Editing an antibody Fv against a bacterial addiction module antidote protein

The target is a bacterial addiction module antidote protein, with this sequence: MKTKEDIAAYLEAALEEGDPSLVAAALGDIARRTGLGRESLYKSLSNRGNPEFATVLKVLQALGLRLQVVPII

The starting Fv, numbered sequentially along each of VH and VL, is: VH: DVQLVESGGGLVQPGGSRKLSCAASGFTFSSYHMHWVRQAPEMGLEWVAYIRSDSYRIYYGDTVKGRFTISRDNPKNTLFLQMTSLRSEDTAMYYCARIVRPGKSTTQGLAYWGQGTSVTVSS VL: NIMLTQSPSSLAVSAGERVTMSCKSTQSLYHRVFKRKYLAWYQQKPGQSPKLLIYWGSTRHSGVPDRFTGSGSGTDFTLTINSVQPEDLAVYYCHQDEDGNTFGGGTKLEIK

Predicted structure:
């Protein structure tokens, strides 16, 4: 996981699975690997965590990413 | 029945260009990520390129990066590989391949392969 | 860059025998978040295109006979053919897509 593009592709793969807990866990994995935050953040971004949406947005922003909404099909 | 049919191969001089095509049928082409994989004579398999179903993500093998361009025309159910600056080591059978499931990550098996089209780079 | 080493490079067995072949990667192919092993196995019979046998380490693709089994974890993976048939004469390739895409060098299986 080396670039913003790699991070985005990873998150997109997690989103395609349709499981919110996988998305949270993927963000936690990314945060840990990129050195963003501390253990408390990684726990909230785990498979069993339920992070606040504001936390998700802050993590994405810190990673240099933003959310974009596109229509399905 | 899923079918993938490659075409556009042939004899090409070093430094030349060639555009390969892969005609897809029997499935919803626009829902599947696609790959090119090649095999030099009497050699193993080498991954060449990937394109996501919507063309938004594209990746290349190190040996072809900067010389080859993968693309797709979803309305026409066709995958392409534009090759430029061809070298003798690009001589191979070129296969297009489809992933197992639609809408999934890139990390899947390549479930269906065409019969291949041969490219020979020779003076 | 992840490299795959297959062994043996070739082998010959009698029909009905059990065959194992190895694929070793330079890095773990297990993804902790998706809980999947990003290793696939392909069969290529003489003069034919490759055919997917196994993906995600152990998931048999549709239409693949039960005698083909994928196993292993981390960096060590095995393809087993429980009772080899004459039509299993082929070269077998492993493939990883955890980071980039890499094929192993192949294991040639002969039936004798």
């Amino acid at each position: 996981m080396k670039t913003k593009e790699d991070i985005a592709a990873y998150l997109e793969a997690a989103l395609e699975e349709g499981d919110p807990s996988l998305v949270a866990a993927a963000l936690g994995d990314i945060a840990r690997r990129t050195g963003l935050g501390r253990e408390s953040l990684y726990k909230s971004l785990s498979n069993r965590g339920n992070p606040e949406f504001a936390t998700v947005l802050k993590v994405l922003q810190a990673l240099g990413l933003r959310l974009q909404v596109v229509p399905i099909i | 029945d899923v079918q993938l049919v490659e075409s556009g191969g042939g004899l090409v001089q070093p430094g030349g260009s060639r555009k390969l095509s892969c005609a897809a049928s029997g499935f919803t082409f626009s829902s599947y990520h696609m790959h090119w994989v090649r095999q030099a004579p009497e050699m193993g398999l080498e991954w060449v390129a990937y394109i996501r179903s919507d063309s938004y993500r594209i990746y290349y093998g190190d040996t072809v990066k900067g010389r080859f361009t993968i693309s797709r025309d979803n309305p026409k159910n066709t995958l392409f590989l534009q090759m430029t600056s061809l070298r003798s080591e690009d001589t191979a059978m070129y296969y297009c391949a489809r992933i197992v499931r639609p809408g999934k990550s890139t990390t899947q098996g390549l479930a269906y392969w065409g019969q291949g089209t041969s490219v020979t780079v020779s003076s | 860059n992840i490299m795959l080493t297959q062994s043996p490079s070739s082998l010959a067995v009698s029909a009905g025998e059990r065959v194992t072949m190895s694929c070793k990667s330079t890095q773990s192919l297990y993804h902790r978040v998706f809980k999947r092993k990003y290793l696939a196995w392909y069969q290529q019979k003489p003069g034919q295109s490759p055919k997917l046998l196994i993906y995600w380490g152990s998931t048999r693709h549709s239409g693949v006979p039960d005698r083909f089994t994928g196993s292993g974890s981390g960096t060590d993976f095995t393809l087993t053919i429980n009772s080899v048939q004459p039509e299993d004469l082929a070269v077998y390739y492993c493939h990883q897509d955890e980071d980039g895409n890499t094929f192993g060098g192949g294991t040639k299986l002969e039936i004798k």

All structures and binding outcomes here are computed predictions, not measurements.

The first design makes three edits to the starting Fv, which is the initial baseline: VH Ser105 to Leu, VL Lys35 to Trp and VL Asp99 to Trp. With these in place, the binder is predicted to underperform the baseline by a wide margin. VH Ser105 in CDR-H3 only grazes the target's Ala13 and Glu16, VL Lys35 in CDR-L1 brushes its Asn47, and VL Asp99 in CDR-L3 has no lasting contact. The edited Fv has no reliable placement on the target. Three bulky hydrophobic groups may be too much for these polar positions, but none can be singled out.

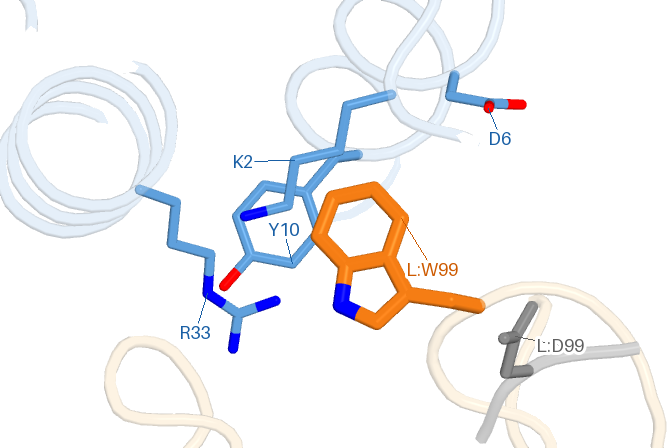
VL Asp99 to Trp, with the old side chain in gray, the new one in orange and the target's Lys2, Asp6, Tyr10 and Arg33 in blue. These views use one predicted model apiece and draw its polar contacts as dashes; the text counts only contacts that most of the models share.

Looking at VH Arg57 to Lys, the predicted binding verdict is strongly unfavorable. This CDR-H2 arginine rests against the target's Ala9 and forms a salt bridge with its Glu12, while the lysine version yields no dependable complex. Charge alone seems insufficient. Arginine's flat guanidinium can both cover a small side chain and donate paired hydrogen bonds to a carboxylate, which lysine's shorter, amine-tipped chain does poorly.

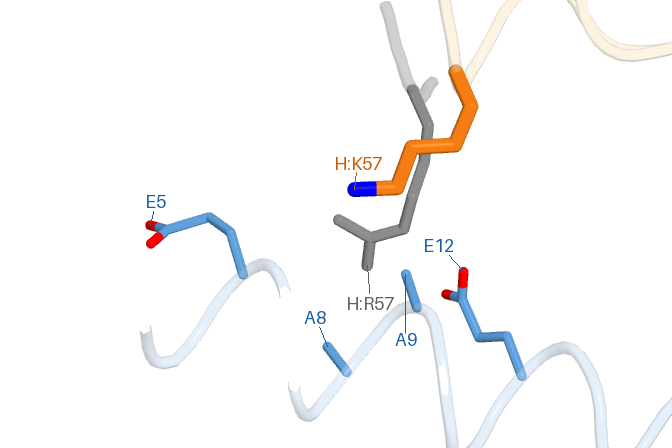
VH Arg57 to Lys, with the target's Glu5, Ala8, Ala9 and Glu12.

Next come three CDR-L1 edits, VL His31 to Phe, Val33 to Met and Phe34 to Trp, and the result is a much looser predicted binder than the baseline. Originally VL His31 lies against the target's Tyr10, VL Val33 covers its Ala25, Ala26 and Asp29, and VL Phe34 nestles among its Tyr10, Ala13, Ala14, Glu17 and Leu22. No convincing bound arrangement survives the edits. Alanine-rich helix surfaces let a partner approach closely, so larger side chains may spoil an already snug fit.

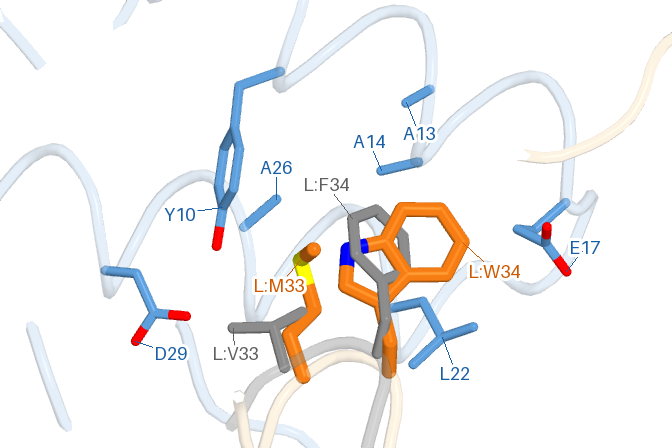
VL Phe34 to Trp and Val33 to Met, with the target's Tyr10, Ala13, Ala14, Glu17, Leu22, Ala26 and Asp29.

If the binder takes on VH Tyr59 to Phe, its engagement with the target is expected to be impaired. The tyrosine, in CDR-H2, makes only glancing contact with the target's Ala9, yet removing its hydroxyl leaves the binding position uncertain. So light a contact does not explain the loss.

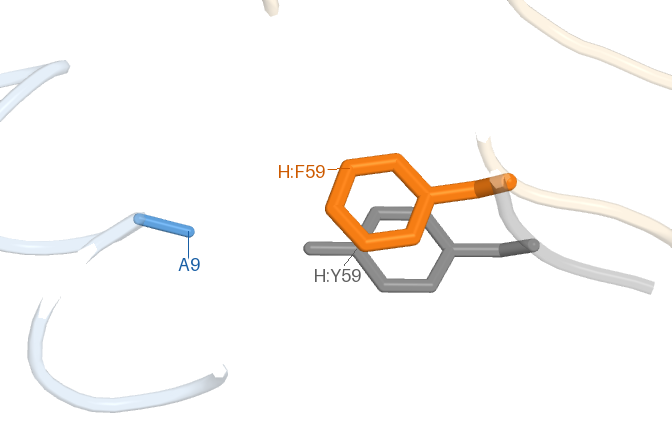
VH Tyr59 to Phe, with the target's Ala9.

With VH Ser105 to Ala and VH Gly109 to Asp in place, the binder is predicted to outbind the baseline. Where the serine merely skimmed the target's Ala13 and Glu16, the alanine packs against both and hydrogen bonds to Glu16 through its own backbone. Neighboring VH Thr106 gains packing on the target's Ala13 and a hydrogen bond to its Glu17. VH position 109 has no steady contact either way. A small nonpolar side chain plausibly lets CDR-H3 settle closer to the helix, though the aspartate could also shape the loop. Both edits enter the baseline.

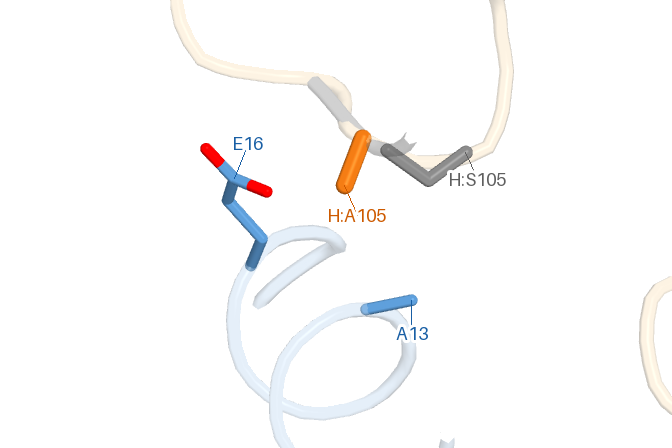
VH Ser105 to Ala, with the target's Ala13 and Glu16.

For VH Arg57 to Asp, the computed verdict on binding is heavily unfavorable. The arginine's packing on the target's Ala9 and salt bridge to its Glu12 give way to a complex that cannot be placed with confidence. A short, negative side chain facing glutamate would be expected to repel it. Since lysine also fares badly, the position probably needs arginine's shape as well as its charge.

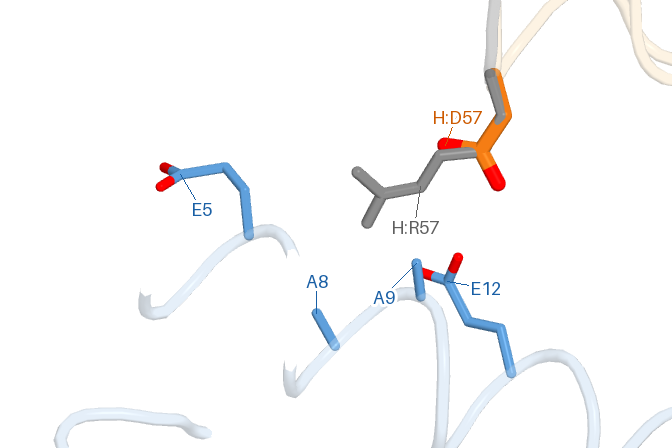
VH Arg57 to Asp, laid onto the earlier design's pose, with the target's Glu5, Ala8, Ala9 and Glu12.

The edit under evaluation now is VH Tyr59 to Arg, and it gives a looser predicted binder than the baseline. Like the tyrosine, the arginine just brushes the target's Ala9, so the added charge finds no partner. Elsewhere, VH Lys104 loses a hydrogen bond to the backbone of the target's Glu17. With phenylalanine also worse, the tyrosine may have an indirect role in positioning the loops.

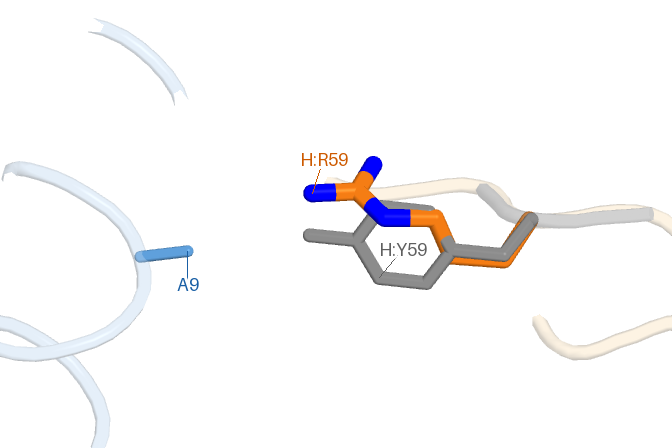
VH Tyr59 to Arg, with the target's Ala9.

If the binder takes on VH Tyr56 to Phe, VH Thr106 to Ser and VL Arg32 to Lys, its modelled engagement is severely impaired. In the baseline, VH Tyr56 grazes the target's Glu12, and VH Thr106 packs against its Ala13 and Glu17 while hydrogen bonding to the latter. VL Arg32 forms a salt bridge with the target's Asp29, though it also lies near the like-charged Arg33 of the target. Each edit looks conservative, yet together they leave no trustworthy pose, and the cause cannot be assigned to any one.

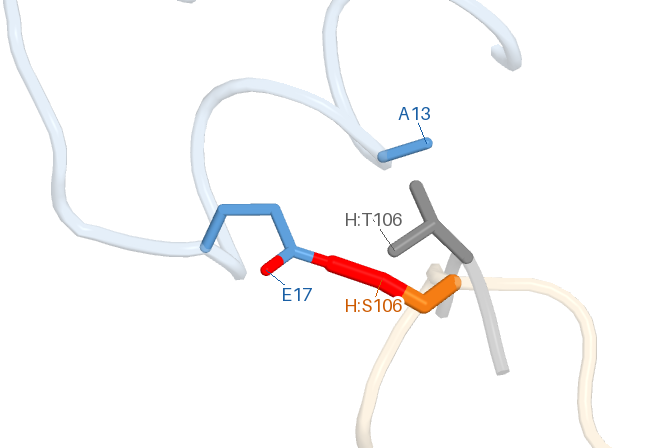
VH Thr106 to Ser, with the target's Ala13 and Glu17.

With VH Arg57 to Lys and VH Tyr59 to Leu together, the binder is predicted to fall far short of the baseline. Both original residues meet the target's Ala9, the arginine also pairing with its Glu12, and the variant has no settled binding mode. The lysine was already very costly alone, so this shows little about leucine except that it offers no rescue.

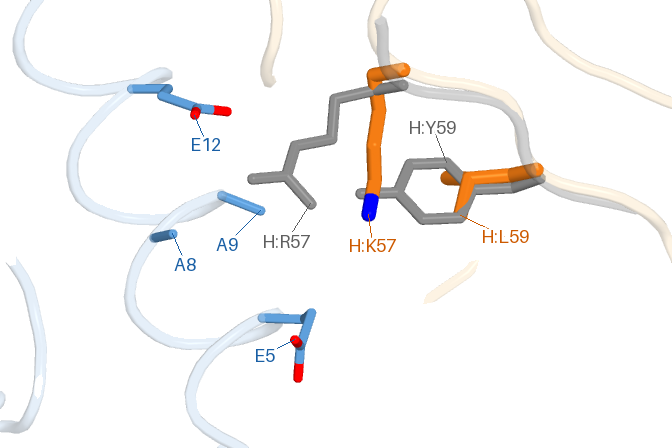
VH Arg57 to Lys and Tyr59 to Leu, laid onto the earlier design's pose, with the target's Glu5, Ala8, Ala9 and Glu12.

Looking at VH Tyr59 to Ile, VH Lys104 to Glu and VL Arg36 to Tyr, the predicted verdict is very unfavorable. Besides VH Tyr59 and its light touch on the target's Ala9, this replaces two residues that hold the target's Glu17: VH Lys104 by a hydrogen bond to its backbone and VL Arg36 by a salt bridge. No credible complex emerges. Removing two positive charges and adding a negative one beside the target's Glu16 and Glu17 is a likely contributor.

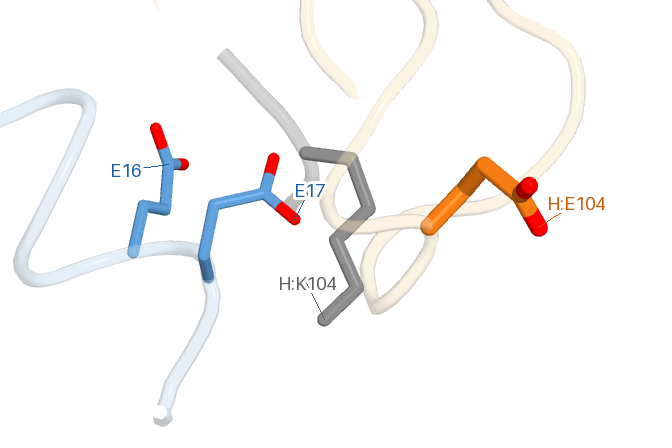
VH Lys104 to Glu, laid onto the earlier design's pose, with the target's Glu16 and Glu17.

The next design combines VH Lys104 to Tyr, VL Phe34 to Met and VL Lys35 to Thr, and is computed to bind far more loosely than the baseline. The originals supply, respectively, the hydrogen bond to the target's Glu17 backbone, broad packing around its Tyr10 and Leu22, and a faint contact with its Asn47. The variant's placement is unresolved. Flexible methionine may be a poor substitute for a rigid ring, although either lysine edit could matter too.

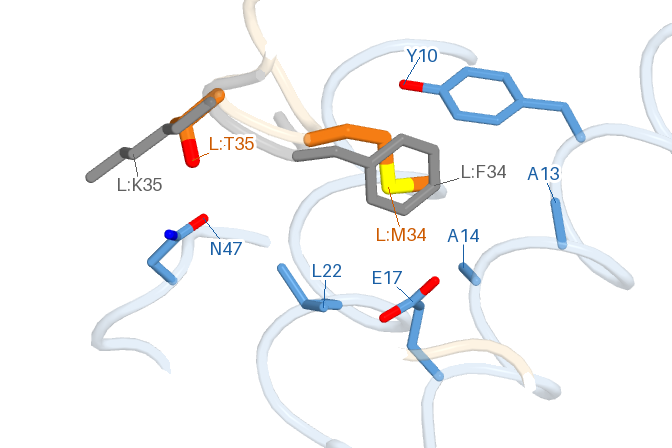
VL Phe34 to Met and Lys35 to Thr, laid onto the earlier design's pose, with the target's Tyr10, Ala13, Ala14, Glu17, Leu22 and Asn47.

Should the binder take on VH Tyr56 to His, VH Thr106 to Asp and VL Phe34 to Ala, its engagement is predicted to drop sharply. VH Tyr56 only skims the target's Glu12, but VH Thr106 hydrogen bonds to its Glu17 and VL Phe34 fills the patch between its Tyr10 and Leu22. No reliable pose remains. Alanine would leave that patch largely uncovered and aspartate would put like charges together, so either could be responsible.

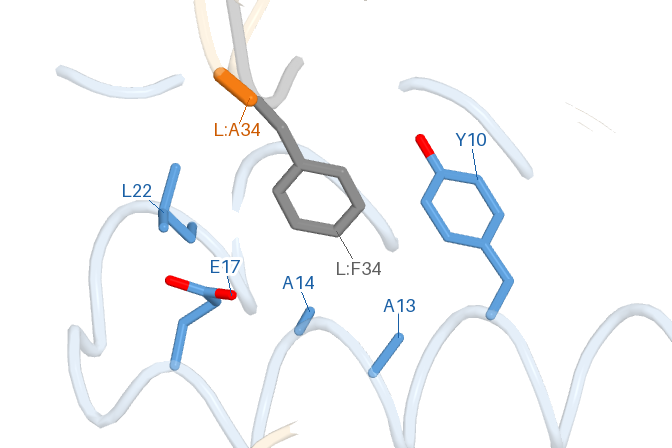
VL Phe34 to Ala, laid onto the earlier design's pose, with the target's Tyr10, Ala13, Ala14, Glu17 and Leu22.

With VH Thr106 to Gly, VL His61 to Glu and VL Asp97 to Ser in place, the binder is predicted to outbind the baseline. Glycine gives up the threonine's hold on the target's Glu17 and only grazes its Ala13, while VH Ala105 now packs on that glutamate. Also lost are the hydrogen bonds from VH Lys104 to the target's Glu17 and from VH Ala105 to its Glu16, along with the packing of VL Phe34 on Glu17. The VL edits, in CDR-L2 and CDR-L3, have no steady contact before or after. These contacts do not explain the gain, though glycine's backbone freedom may let CDR-H3 sit more comfortably. All three edits are carried forward.

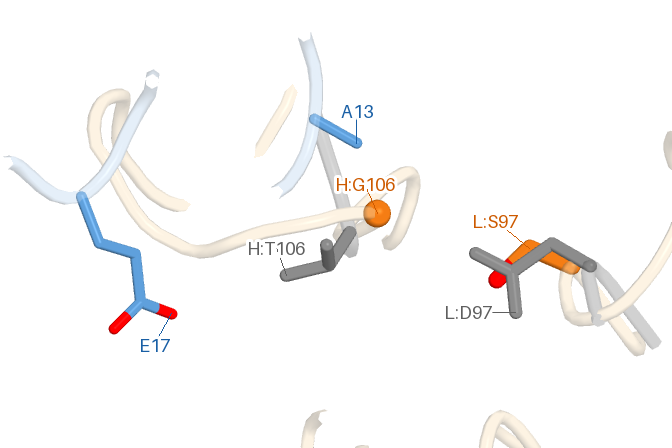
VH Thr106 to Gly and VL Asp97 to Ser, with the target's Ala13 and Glu17.

Turning to VH Arg52 to Lys, the predicted binding verdict is strongly unfavorable. The CDR-H2 arginine forms a salt bridge with the target's Glu12, whereas lysine only brushes its Glu12 and Glu16. The charge is kept but the bridge is lost, which suggests that arginine's reach and hydrogen bonding geometry matter here too.

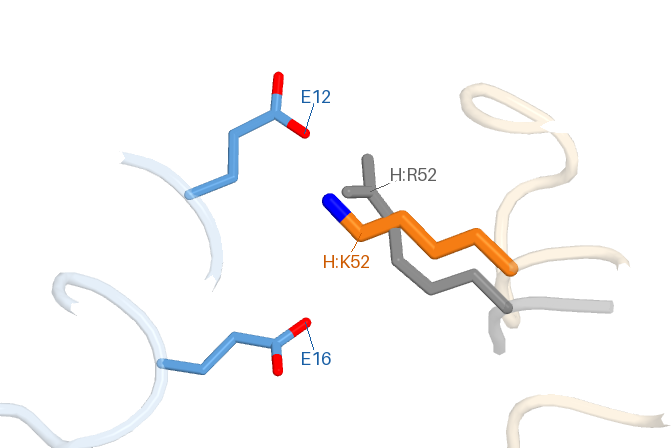
VH Arg52 to Lys, with the target's Glu12 and Glu16.

Evaluated together, VH Arg52 to His, VH Arg57 to Ser and VL Phe34 to Ser make a far looser predicted binder than the baseline. Both arginines form salt bridges with the target's Glu12, and in this baseline VH Arg57 also pairs with its Glu5 while resting on its Ala9. VL Phe34 covers the target's Tyr10, Ala13, Ala14 and Leu22. The smaller, polar replacements give no dependable complex, probably because charged and hydrophobic anchors go at once.

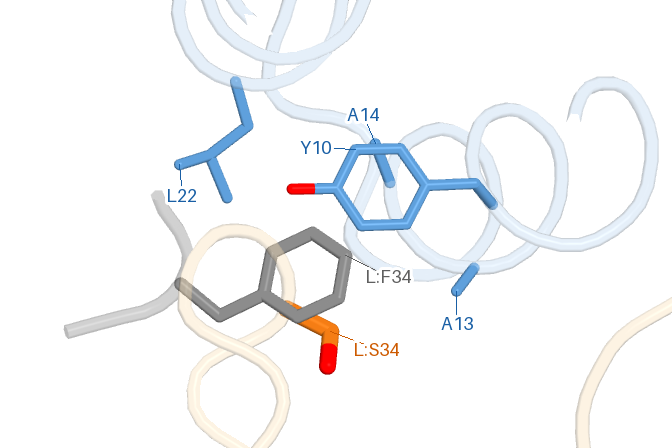
VL Phe34 to Ser, with the target's Tyr10, Ala13, Ala14 and Leu22.

If the binder takes on VH Arg101 to Lys, its engagement with the target is expected to be enhanced. Neither side chain at this CDR-H3 position makes a steady target contact, so direct contacts cannot account for the gain. An effect on loop conformation is possible. This edit joins the baseline.

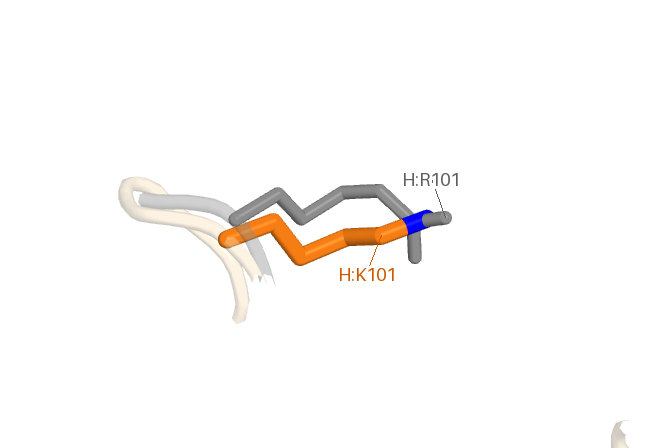
VH Arg101 to Lys, with no target residue close enough to be drawn.

That design is the best overall, and is predicted to bind far better than the start, with moderate confidence in its modelled interface. It carries VH Arg101 to Lys, Ser105 to Ala, Thr106 to Gly and Gly109 to Asp, plus VL His61 to Glu and Asp97 to Ser.

Its sequence is: VH: DVQLVESGGGLVQPGGSRKLSCAASGFTFSSYHMHWVRQAPEMGLEWVAYIRSDSYRIYYGDTVKGRFTISRDNPKNTLFLQMTSLRSEDTAMYYCARIVKPGKAGTQDLAYWGQGTSVTVSS VL: NIMLTQSPSSLAVSAGERVTMSCKSTQSLYHRVFKRKYLAWYQQKPGQSPKLLIYWGSTRESGVPDRFTGSGSGTDFTLTINSVQPEDLAVYYCHQSEDGNTFGGGTKLEIK

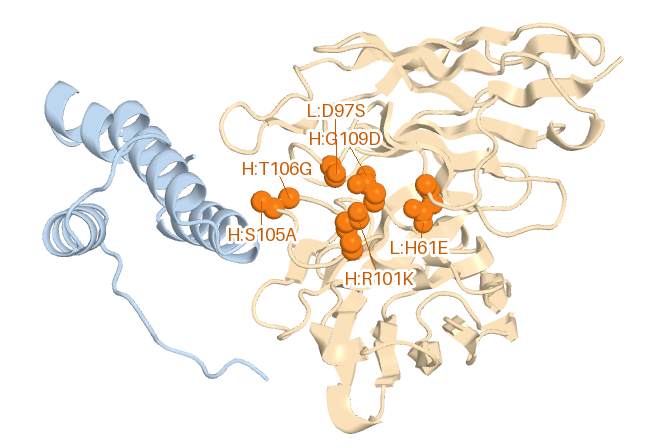
The whole final complex, with the target in pale blue, the binder in pale orange and the side chains that differ from the start as orange spheres.

For this target, the predictions favor arginines facing its helical glutamates. VH Arg52 and Arg57 both pair with the target's Glu12, and VH Arg57 also reaches its Glu5 and covers its Ala9. In the final model, VL Arg36 bridges to the target's Glu17 and VH His33 hydrogen bonds to its Glu16. The nonpolar surface appears to suit the original CDR-L1 shapes: VL His31 on the target's Tyr10, compact VL Val33 on its Ala25, Ala26 and Asp29, and the VL Phe34 ring among its Tyr10, Ala13, Ala14 and Leu22. Those three were only edited in groups, so their individual importance is inferred. In CDR-H3, the favored designs have small residues at VH 105 and 106, with Ala105 ending up packed against the target's Glu17 and hydrogen bonded to it through the backbone.

The predictions argue against lysine at VH 52 or 57, against replacing VH Tyr59 despite its light contact, and against acidic side chains facing the target's glutamates. More tentatively, they disfavor resizing the CDR-L1 packing residues. Every predicted gain leaves the CDR-H2 arginines and CDR-L1 intact and includes an edit in CDR-H3.